The target is the anti-sigma factor antagonist from an unclassified Spirochaetota bacterium.

Target sequence, possibly a single domain: MNVRTKNIGNITVIYLYGRLDIFEAELAEKDIFDIADKNNSSDIILVLDGLDYLSSSGLRIFISLKRHLENNGCQLFLSNKSNNAVNIFFRIVNIKDMFVIFETEEEALHYLAGAGNIYRAKLPHDEPVLSVNK

Starting minibinder sequence: SRRRREAREVLRFLLEIFLDFSRSHPGAQKNVEKVKKILRDGEPTEESVEEAAKALRRFLYYYLQQ

Co-folded model of the target and the binder:
Amino acid sequence: MNVRTKNIGNITVIYLYGRLDIFEAELAEKDIFDIADKNNSSDIILVLDGLDYLSSSGLRIFISLKRHLENNGCQLFLSNKSNNAVNIFFRIVNIKDMFVIFETEEEALHYLAGAGNIYRAKLPHDEPVLSVNK
Amino acid sequence: SRRRREAREVLRFLLEIFLDFSRSHPGAQKNVEKVKKILRDGEPTEESVEEAAKALRRFLYYYLQQ
């Protein structure tokens, strides 16, 4: 399990690689929250493309991070490739609509740049979830 | 049957989510006991999966307001 990060303006991007299982969850959570706290006024894009496995502990981390960011006036966005096992997990548990999910990091960044004028008052629509099946 | 096996697997995933939250959030414990009872007392159905999933959604919305 590996966690990497970069900043793009006032946006923090966090990349997760490998398996987010119960053994890795505590260390991954610490790394993720340390990054979030160092960037406490940034929206976060969490890129899941590199995950091969997501456990119940991993889901808890994502929900906890979402709450943490919202309490700081910031938002969590997910980026995840189609057909990833993570997408299937979200659908099975039926909580996908609790997150704003993009297929690519680039789409998430473009959304945030385009939404800058009205972003904090209201997201334009829950439709920014770009993982719509066709 | 395959449907019953799948329902049981989903209920186990939901139980693990509630267990993980219950370590630091006592409010999850009633949902832990609810799902354990379903898994213990009979064959799970699609209806019992839907009920447990609704409980998870209600808990998560409550959690996000904290």

All structures and outcomes here are computed predictions, not laboratory measurements.

Trial 1 makes the substitution I17D in the binder's first helix, where Ile17 rests against the target's Ser56 and Leu59. The change is expected to reduce affinity sharply. No reliable binding pose emerges, probably because a charged carboxylate is costly to bury beside a leucine. The starting design remains the incumbent, the best design so far.

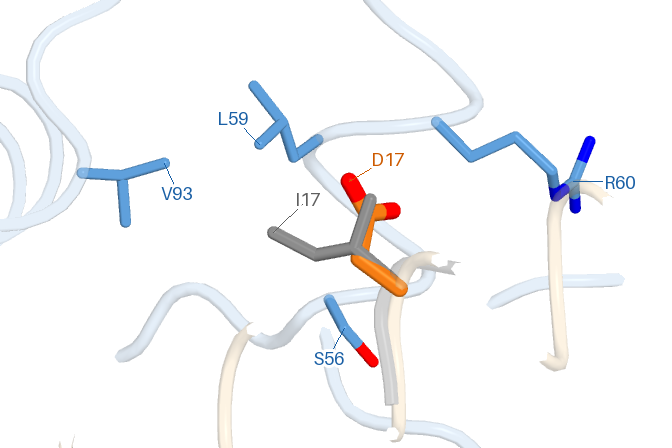
I17D laid onto the earlier pose, with the old side chain gray, the new one orange, and target residues Ser56, Leu59, Arg60 and Val93 blue. In every panel, a dashed line is a polar contact in that particular model; only those that persist from model to model count as bonds in the text.

Trial 2, E16R, reverses the charge of the binder's Glu16, which only grazes the target's Ser56. Predicted affinity is essentially unchanged. Arginine makes the same marginal contact, suggesting that this side chain matters little to the interface. Nearby, the binder's Asp20 loses its salt bridge to target Arg60 and gains a hydrogen bond to the backbone of target Ser57. Glu16 stays.

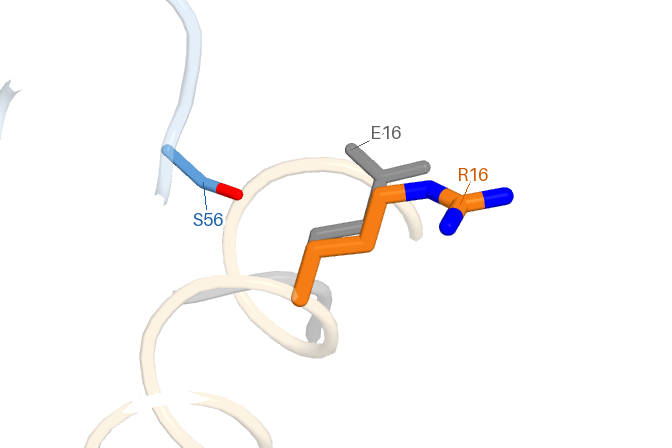
E16R beside the target's Ser56.

Trial 3 tests F21M, replacing a first-helix phenylalanine that lies against the target's Arg60 and Ile63. A large reduction in affinity is expected, and the variant cannot be placed with confidence. Methionine is also hydrophobic, but its flexible chain may be a poor stand-in for a flat, rigid ring. The incumbent keeps Phe21.

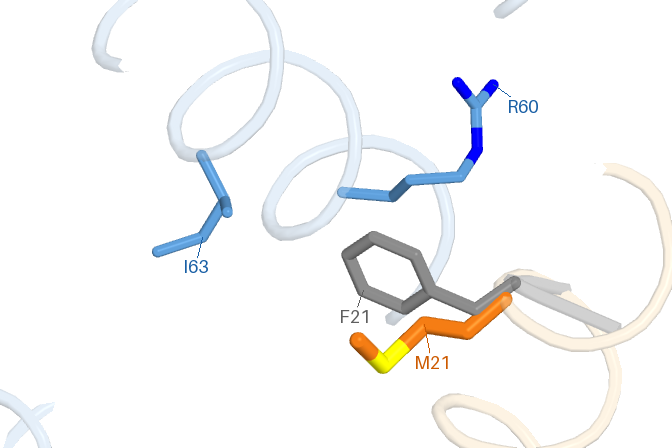
F21M overlaid on the earlier pose, with target Arg60 and Ile63.

Trial 4 moves to the binder's third helix with Y63F. Tyr63 sits against the target's Ile63, Ser64 and Arg67, hydrogen bonding to the serine and arginine. Removing its hydroxyl is expected to enhance affinity, and the variant becomes the incumbent. Phe63 keeps the same neighbours and gives up the side-chain hydrogen bonds, while its backbone bonds to target Arg67. Perhaps the hydroxyl's bonds do not repay the cost of taking it out of water.

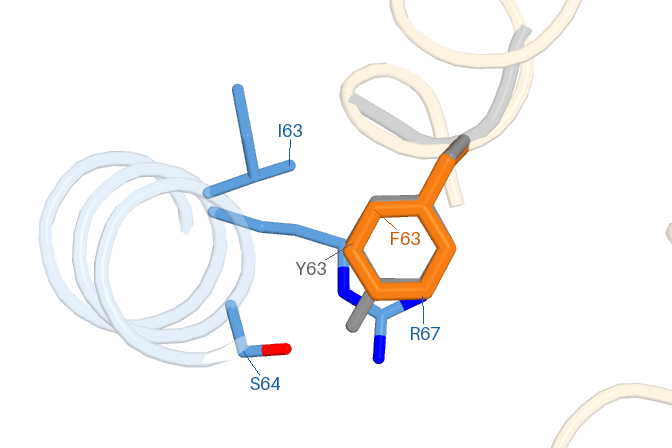
Y63F among target residues Ile63, Ser64 and Arg67.

In trial 5, F13L replaces a first-helix ring that contacts the target's Ser56, Phe89 and Val93. This substitution is expected to enhance affinity and is carried forward. Leu13 retains the contacts with target Phe89 and Val93, and the binder's Ile17 now reaches that valine too. The smaller side chain may let the helix settle more snugly onto this hydrophobic patch.

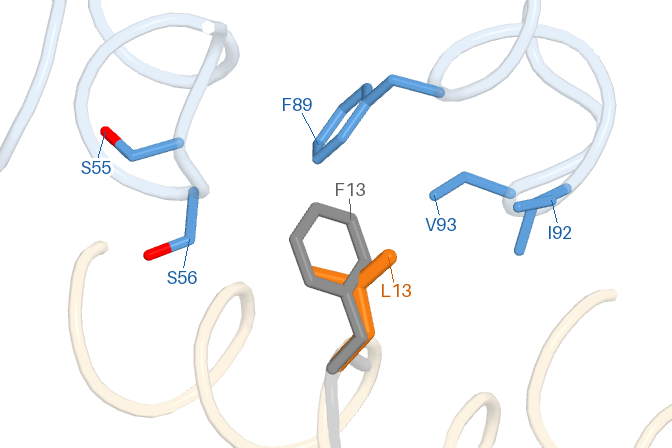
F13L with the target's Ser55, Ser56, Phe89, Ile92 and Val93.

Trial 6, F63Y, returns the hydroxyl to the binder ring lying against target Ile63, Ser64 and Arg67. The reversal is expected to reduce affinity, so Phe63 stays. The side-chain hydrogen bonds to target Ser64 and Arg67 reappear, and the backbone bond persists. As in trial 4, extra hydrogen bonds seem to bring no net benefit, plausibly because water satisfies these groups just as well.

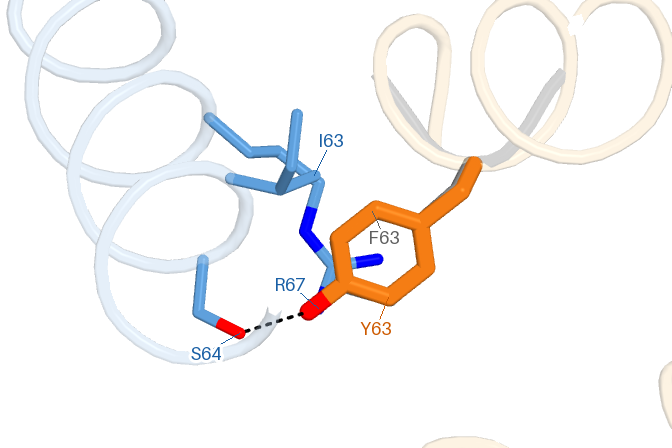
F63Y next to target Ile63, Ser64 and Arg67.

Trial 7 combines E16P+A53N+L64W. The binder's Glu16 skims target Ser56, its Ala53 has no consistent partner, and its Leu64 nestles against target Ile63, Lys66 and Arg67. Together the substitutions are expected to reduce affinity greatly, and none is kept. There is no dependable pose to inspect. Proline could disrupt the first helix and tryptophan could crowd the third helix's contact surface, but their effects cannot be separated.

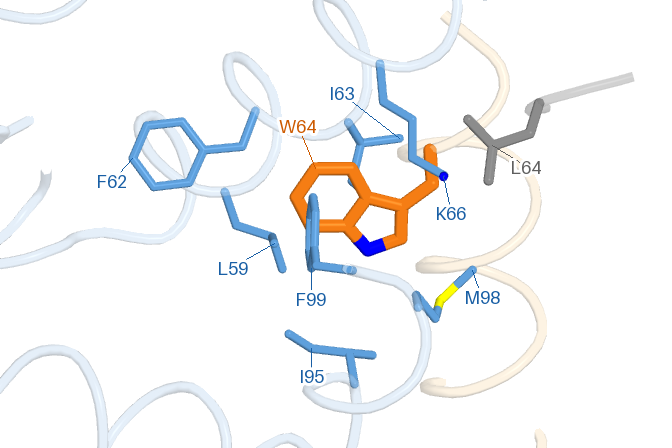
L64W laid onto the earlier pose, with target residues including Leu59, Ile63, Lys66 and Met98.

Trial 8 makes L64E alone, at the same leucine beside target Ile63, Lys66 and Arg67. Affinity is expected to fall steeply, and Leu64 is retained. Although glutamate might look like a partner for lysine and arginine, no convincing complex is predicted. Those side chains have long hydrocarbon stems, which together with the isoleucine probably offer a nonpolar surface here.

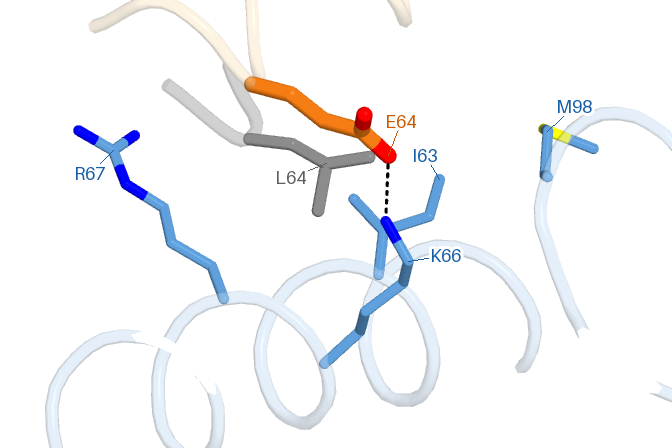
L64E with target Ile63, Lys66, Arg67 and Met98.

Trial 9 is R57K, in the third helix. In the incumbent, Arg57 only brushes the target's Asn94 and Ile95. The swap is expected to leave affinity about the same, so arginine stays. Lys57 hydrogen bonds to the backbone of target Asn94 and forms a salt bridge with target Asp97, while binder Asp20 loses its bond to the backbone of target Ser57. Either positive side chain appears acceptable.

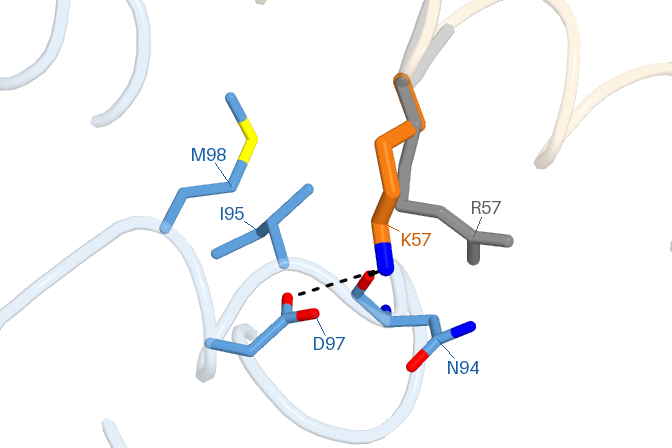
R57K near the target's Asn94, Ile95, Asp97 and Met98.

Trial 10 introduces Q66K at the binder's C terminus, where Gln66 leans on target Arg67. It is expected to reduce affinity and is dropped. Lys66 makes only glancing contact with target Arg67 and Asn71, and binder Asp20 again loses its bond to the backbone of target Ser57. Repulsion between lysine and arginine is a plausible cause.

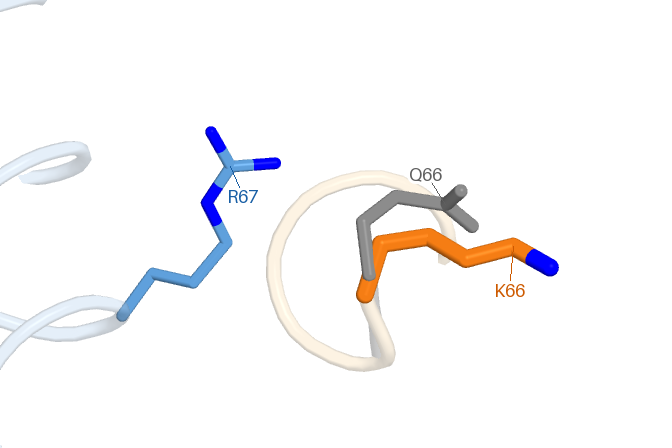
Q66K beside target Arg67.

Trial 11, I17F, alters the binder isoleucine that now touches target Ser56, Leu59 and Val93. The prediction is a large reduction in affinity, leaving the incumbent in place. With no trustworthy pose, the reason is uncertain, but a phenyl ring may simply be too big for the space.

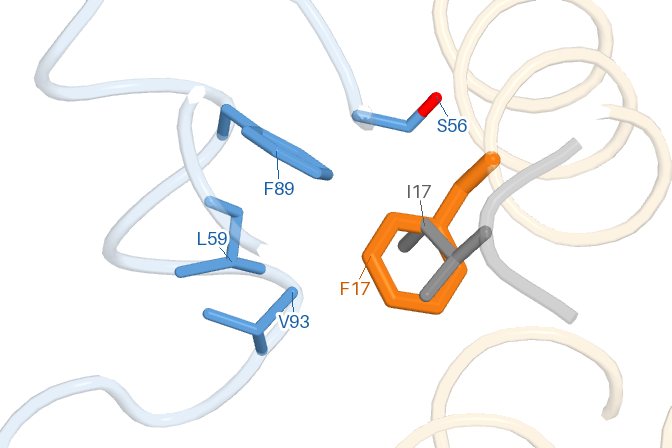
I17F among target Ser56, Leu59, Phe89 and Val93.

Trial 12 tries I17L, exchanging that isoleucine for its isomer beside target Ser56, Leu59 and Val93. This is expected to reduce affinity severely, and Ile17 stays. Leu17 still meets target Ser56 and Leu59 but touches Arg60 in place of Val93, and binder Leu13 also loses its contact with the valine. Branching farther from the backbone may push the helix off the hydrophobic patch.

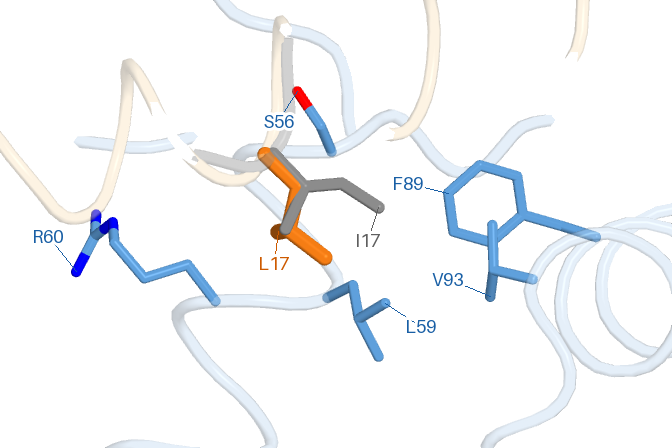
I17L with target Ser56, Leu59, Arg60, Phe89 and Val93.

In trial 13, L60R replaces a third-helix leucine seated on the target's Ile63 and Met98. Greatly reduced affinity is expected, so the substitution is discarded. The variant has no well-defined placement. Arginine probably forces a long, charged group into a nonpolar contact.

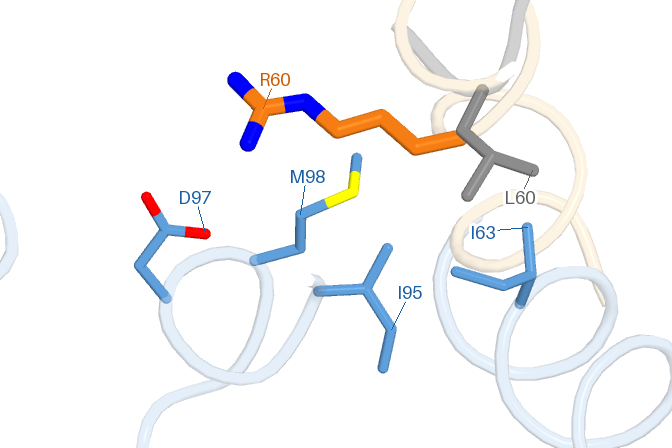
L60R overlaid on the earlier pose, with target Ile63, Ile95, Asp97 and Met98.

Trial 14 applies F63L to the binder ring that spans target Ile63, Ser64 and Arg67. It is expected to reduce affinity drastically, and Phe63 remains. No reliable pose is found. Since tyrosine preserves the packing and leucine does not, the site seems to need a broad aromatic face, preferably without a hydroxyl.

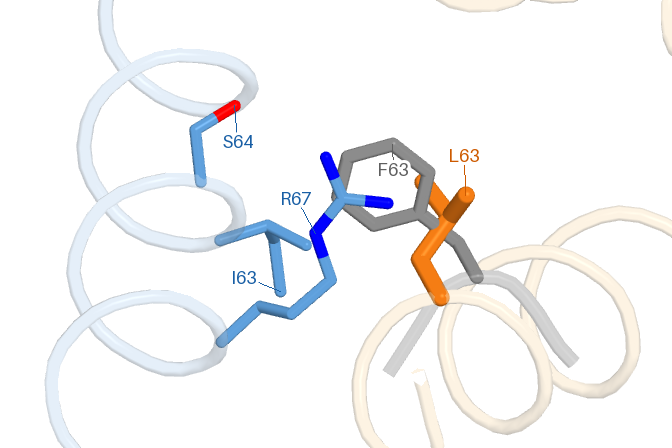
F63L laid onto the earlier pose, beside target Ile63, Ser64 and Arg67.

Trial 15 combines D20A+S24I+A53N. The binder's Asp20 lies against target Ser57 and Arg60, hydrogen bonding to the former and forming a salt bridge with the latter. Binder Ser24 and Ala53 make no lasting target contact. The set is expected to enhance affinity, and all three substitutions enter the incumbent. Ala20 and Ile24 both rest against target Arg60, while Asn53 only grazes target Val93 and Asn94. Nonpolar packing along the arginine may outweigh the lost polar bonds, and alanine favors a helix more than aspartate does, but no single substitution can be credited.

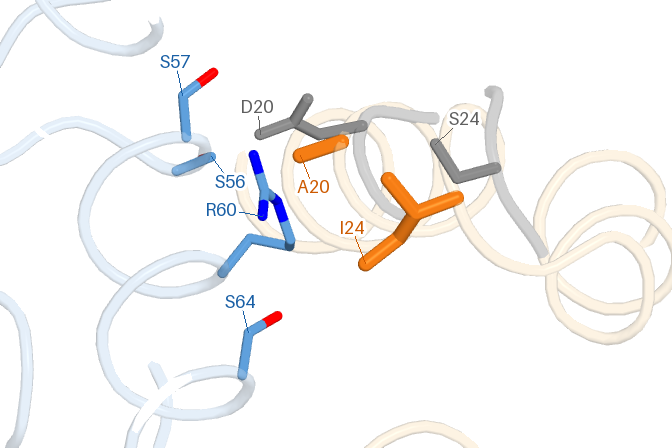
D20A+S24I with the target's Ser56, Ser57, Arg60 and Ser64.

Trial 16 makes F21Q, where the binder's Phe21 still contacts target Arg60 and Ile63. Expected affinity drops sharply, and the incumbent stands. The variant yields no credible pose, probably because a flexible, polar amide cannot replace the ring's nonpolar surface.

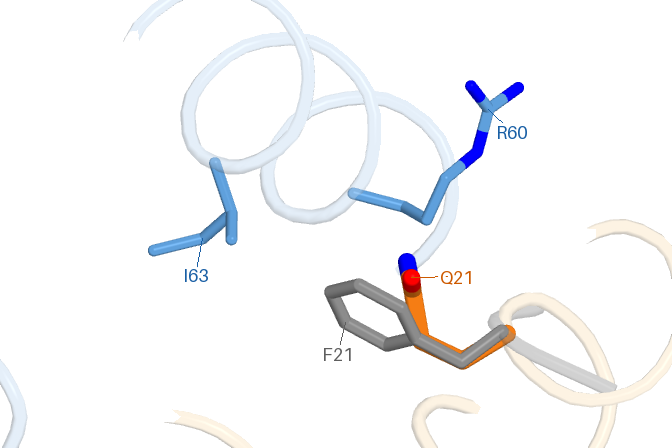
F21Q superimposed on the earlier pose, with target Arg60 and Ile63.

Trial 17, F21Y, adds a hydroxyl to the same ring against target Arg60 and Ile63. This too is expected to reduce affinity greatly, and it is not adopted. No pose is predicted with confidence. The ring's tip may have no room or bonding partner for a hydroxyl. Taken with the methionine and glutamine results, this suggests a close fit to phenylalanine.

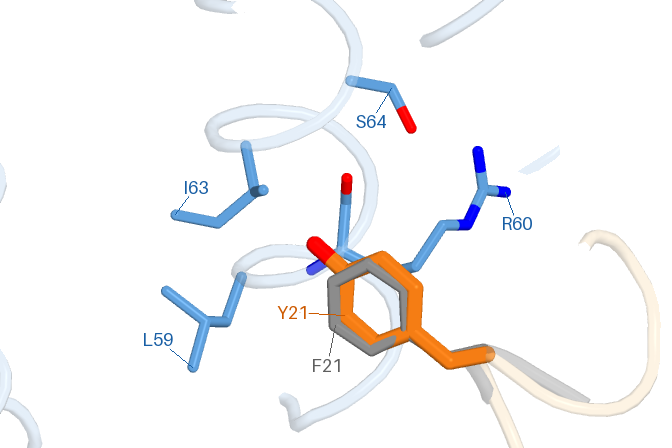
F21Y laid onto the earlier pose, with target Leu59, Arg60, Ile63 and Ser64.

Trial 18 brings together L14P+N53Q+L64G. The binder's Leu14 touches target Val93, its Asn53 skims target Val93 and Asn94, and its Leu64 meets target Ile63, Lys66 and Arg67. A large reduction in affinity is expected, and the set is dropped. The binder cannot be placed reliably. Proline and glycine both tend to destabilize helices, and each removes an interface leucine here, though the trial does not show which substitution matters most.

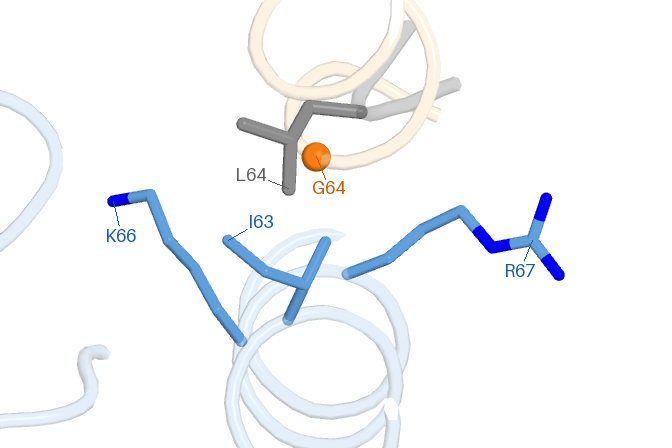
L64G overlaid on the earlier pose, with target Ile63, Lys66 and Arg67.

Trial 19 tests I17S at the binder isoleucine contacting target Ser56, Leu59 and Val93. Affinity is expected to hold roughly steady, so the incumbent keeps Ile17. Ser17 gives up the packing but hydrogen bonds to target Ser56 through both side chain and backbone, and the backbone of binder Leu13 bonds to that serine as well. A small, neutral residue apparently fits and compensates with polar bonds, whereas aspartate brings a charge and leucine and phenylalanine bring unsuitable shapes.

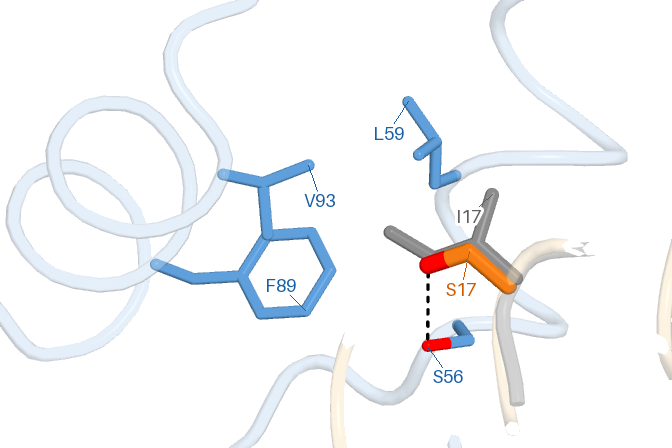
I17S among target Ser56, Leu59, Phe89 and Val93.

The best design overall carries F13L+D20A+S24I+A53N+Y63F. Together these are expected to enhance affinity greatly over the start, and the interface is predicted with confidence.

Final sequence: SRRRREAREVLRLLLEIFLAFSRIHPGAQKNVEKVKKILRDGEPTEESVEEANKALRRFLYYFLQQ

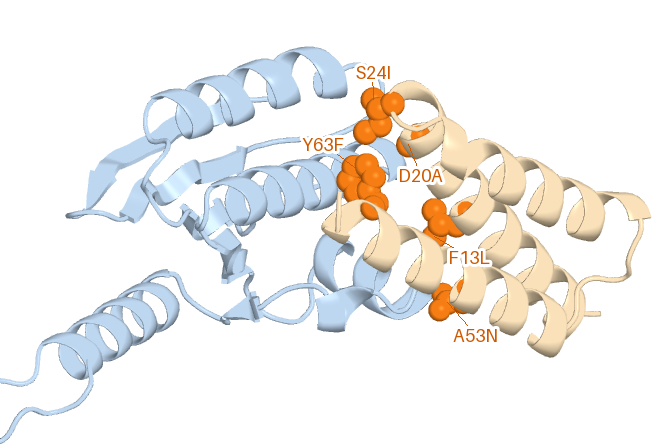
The whole final complex, with the target pale blue, the binder pale orange, and side chains that differ from the start as orange spheres.

Against this target, the predictions favor a largely nonpolar face built from the binder's first and third helices. On the first, Val10, Leu13 and Leu14 cover the target patch of Phe89, Ile92 and Val93, with leucine preferred to phenylalanine at 13. Binder position 17 takes isoleucine for packing or serine for hydrogen bonding to target Ser56. Position 21 favors phenylalanine against target Arg60 and Ile63. The binder's Ala20 and Ile24 also contact that arginine, although they are supported only as a set with Asn53.

On the third helix, the predictions favor leucines at 60 and 64 and phenylalanine at 63, which surround the target's Ile63 and extend to its Met98, Lys66 and Arg67. Binder position 57 accepts arginine or lysine near target Asp97, and peripheral position 16 tolerates either glutamate or arginine.

The predictions argue against aspartate, leucine or phenylalanine at binder position 17, methionine, glutamine or tyrosine at 21, and leucine or, less strongly, tyrosine at 63. They also disfavor arginine at 60, glutamate at 64, lysine at 66, and probably helix-breaking residues in either contact helix. Around the target's arginines, a well-shaped nonpolar side chain appears to count for more than an extra hydrogen bond or an opposite charge.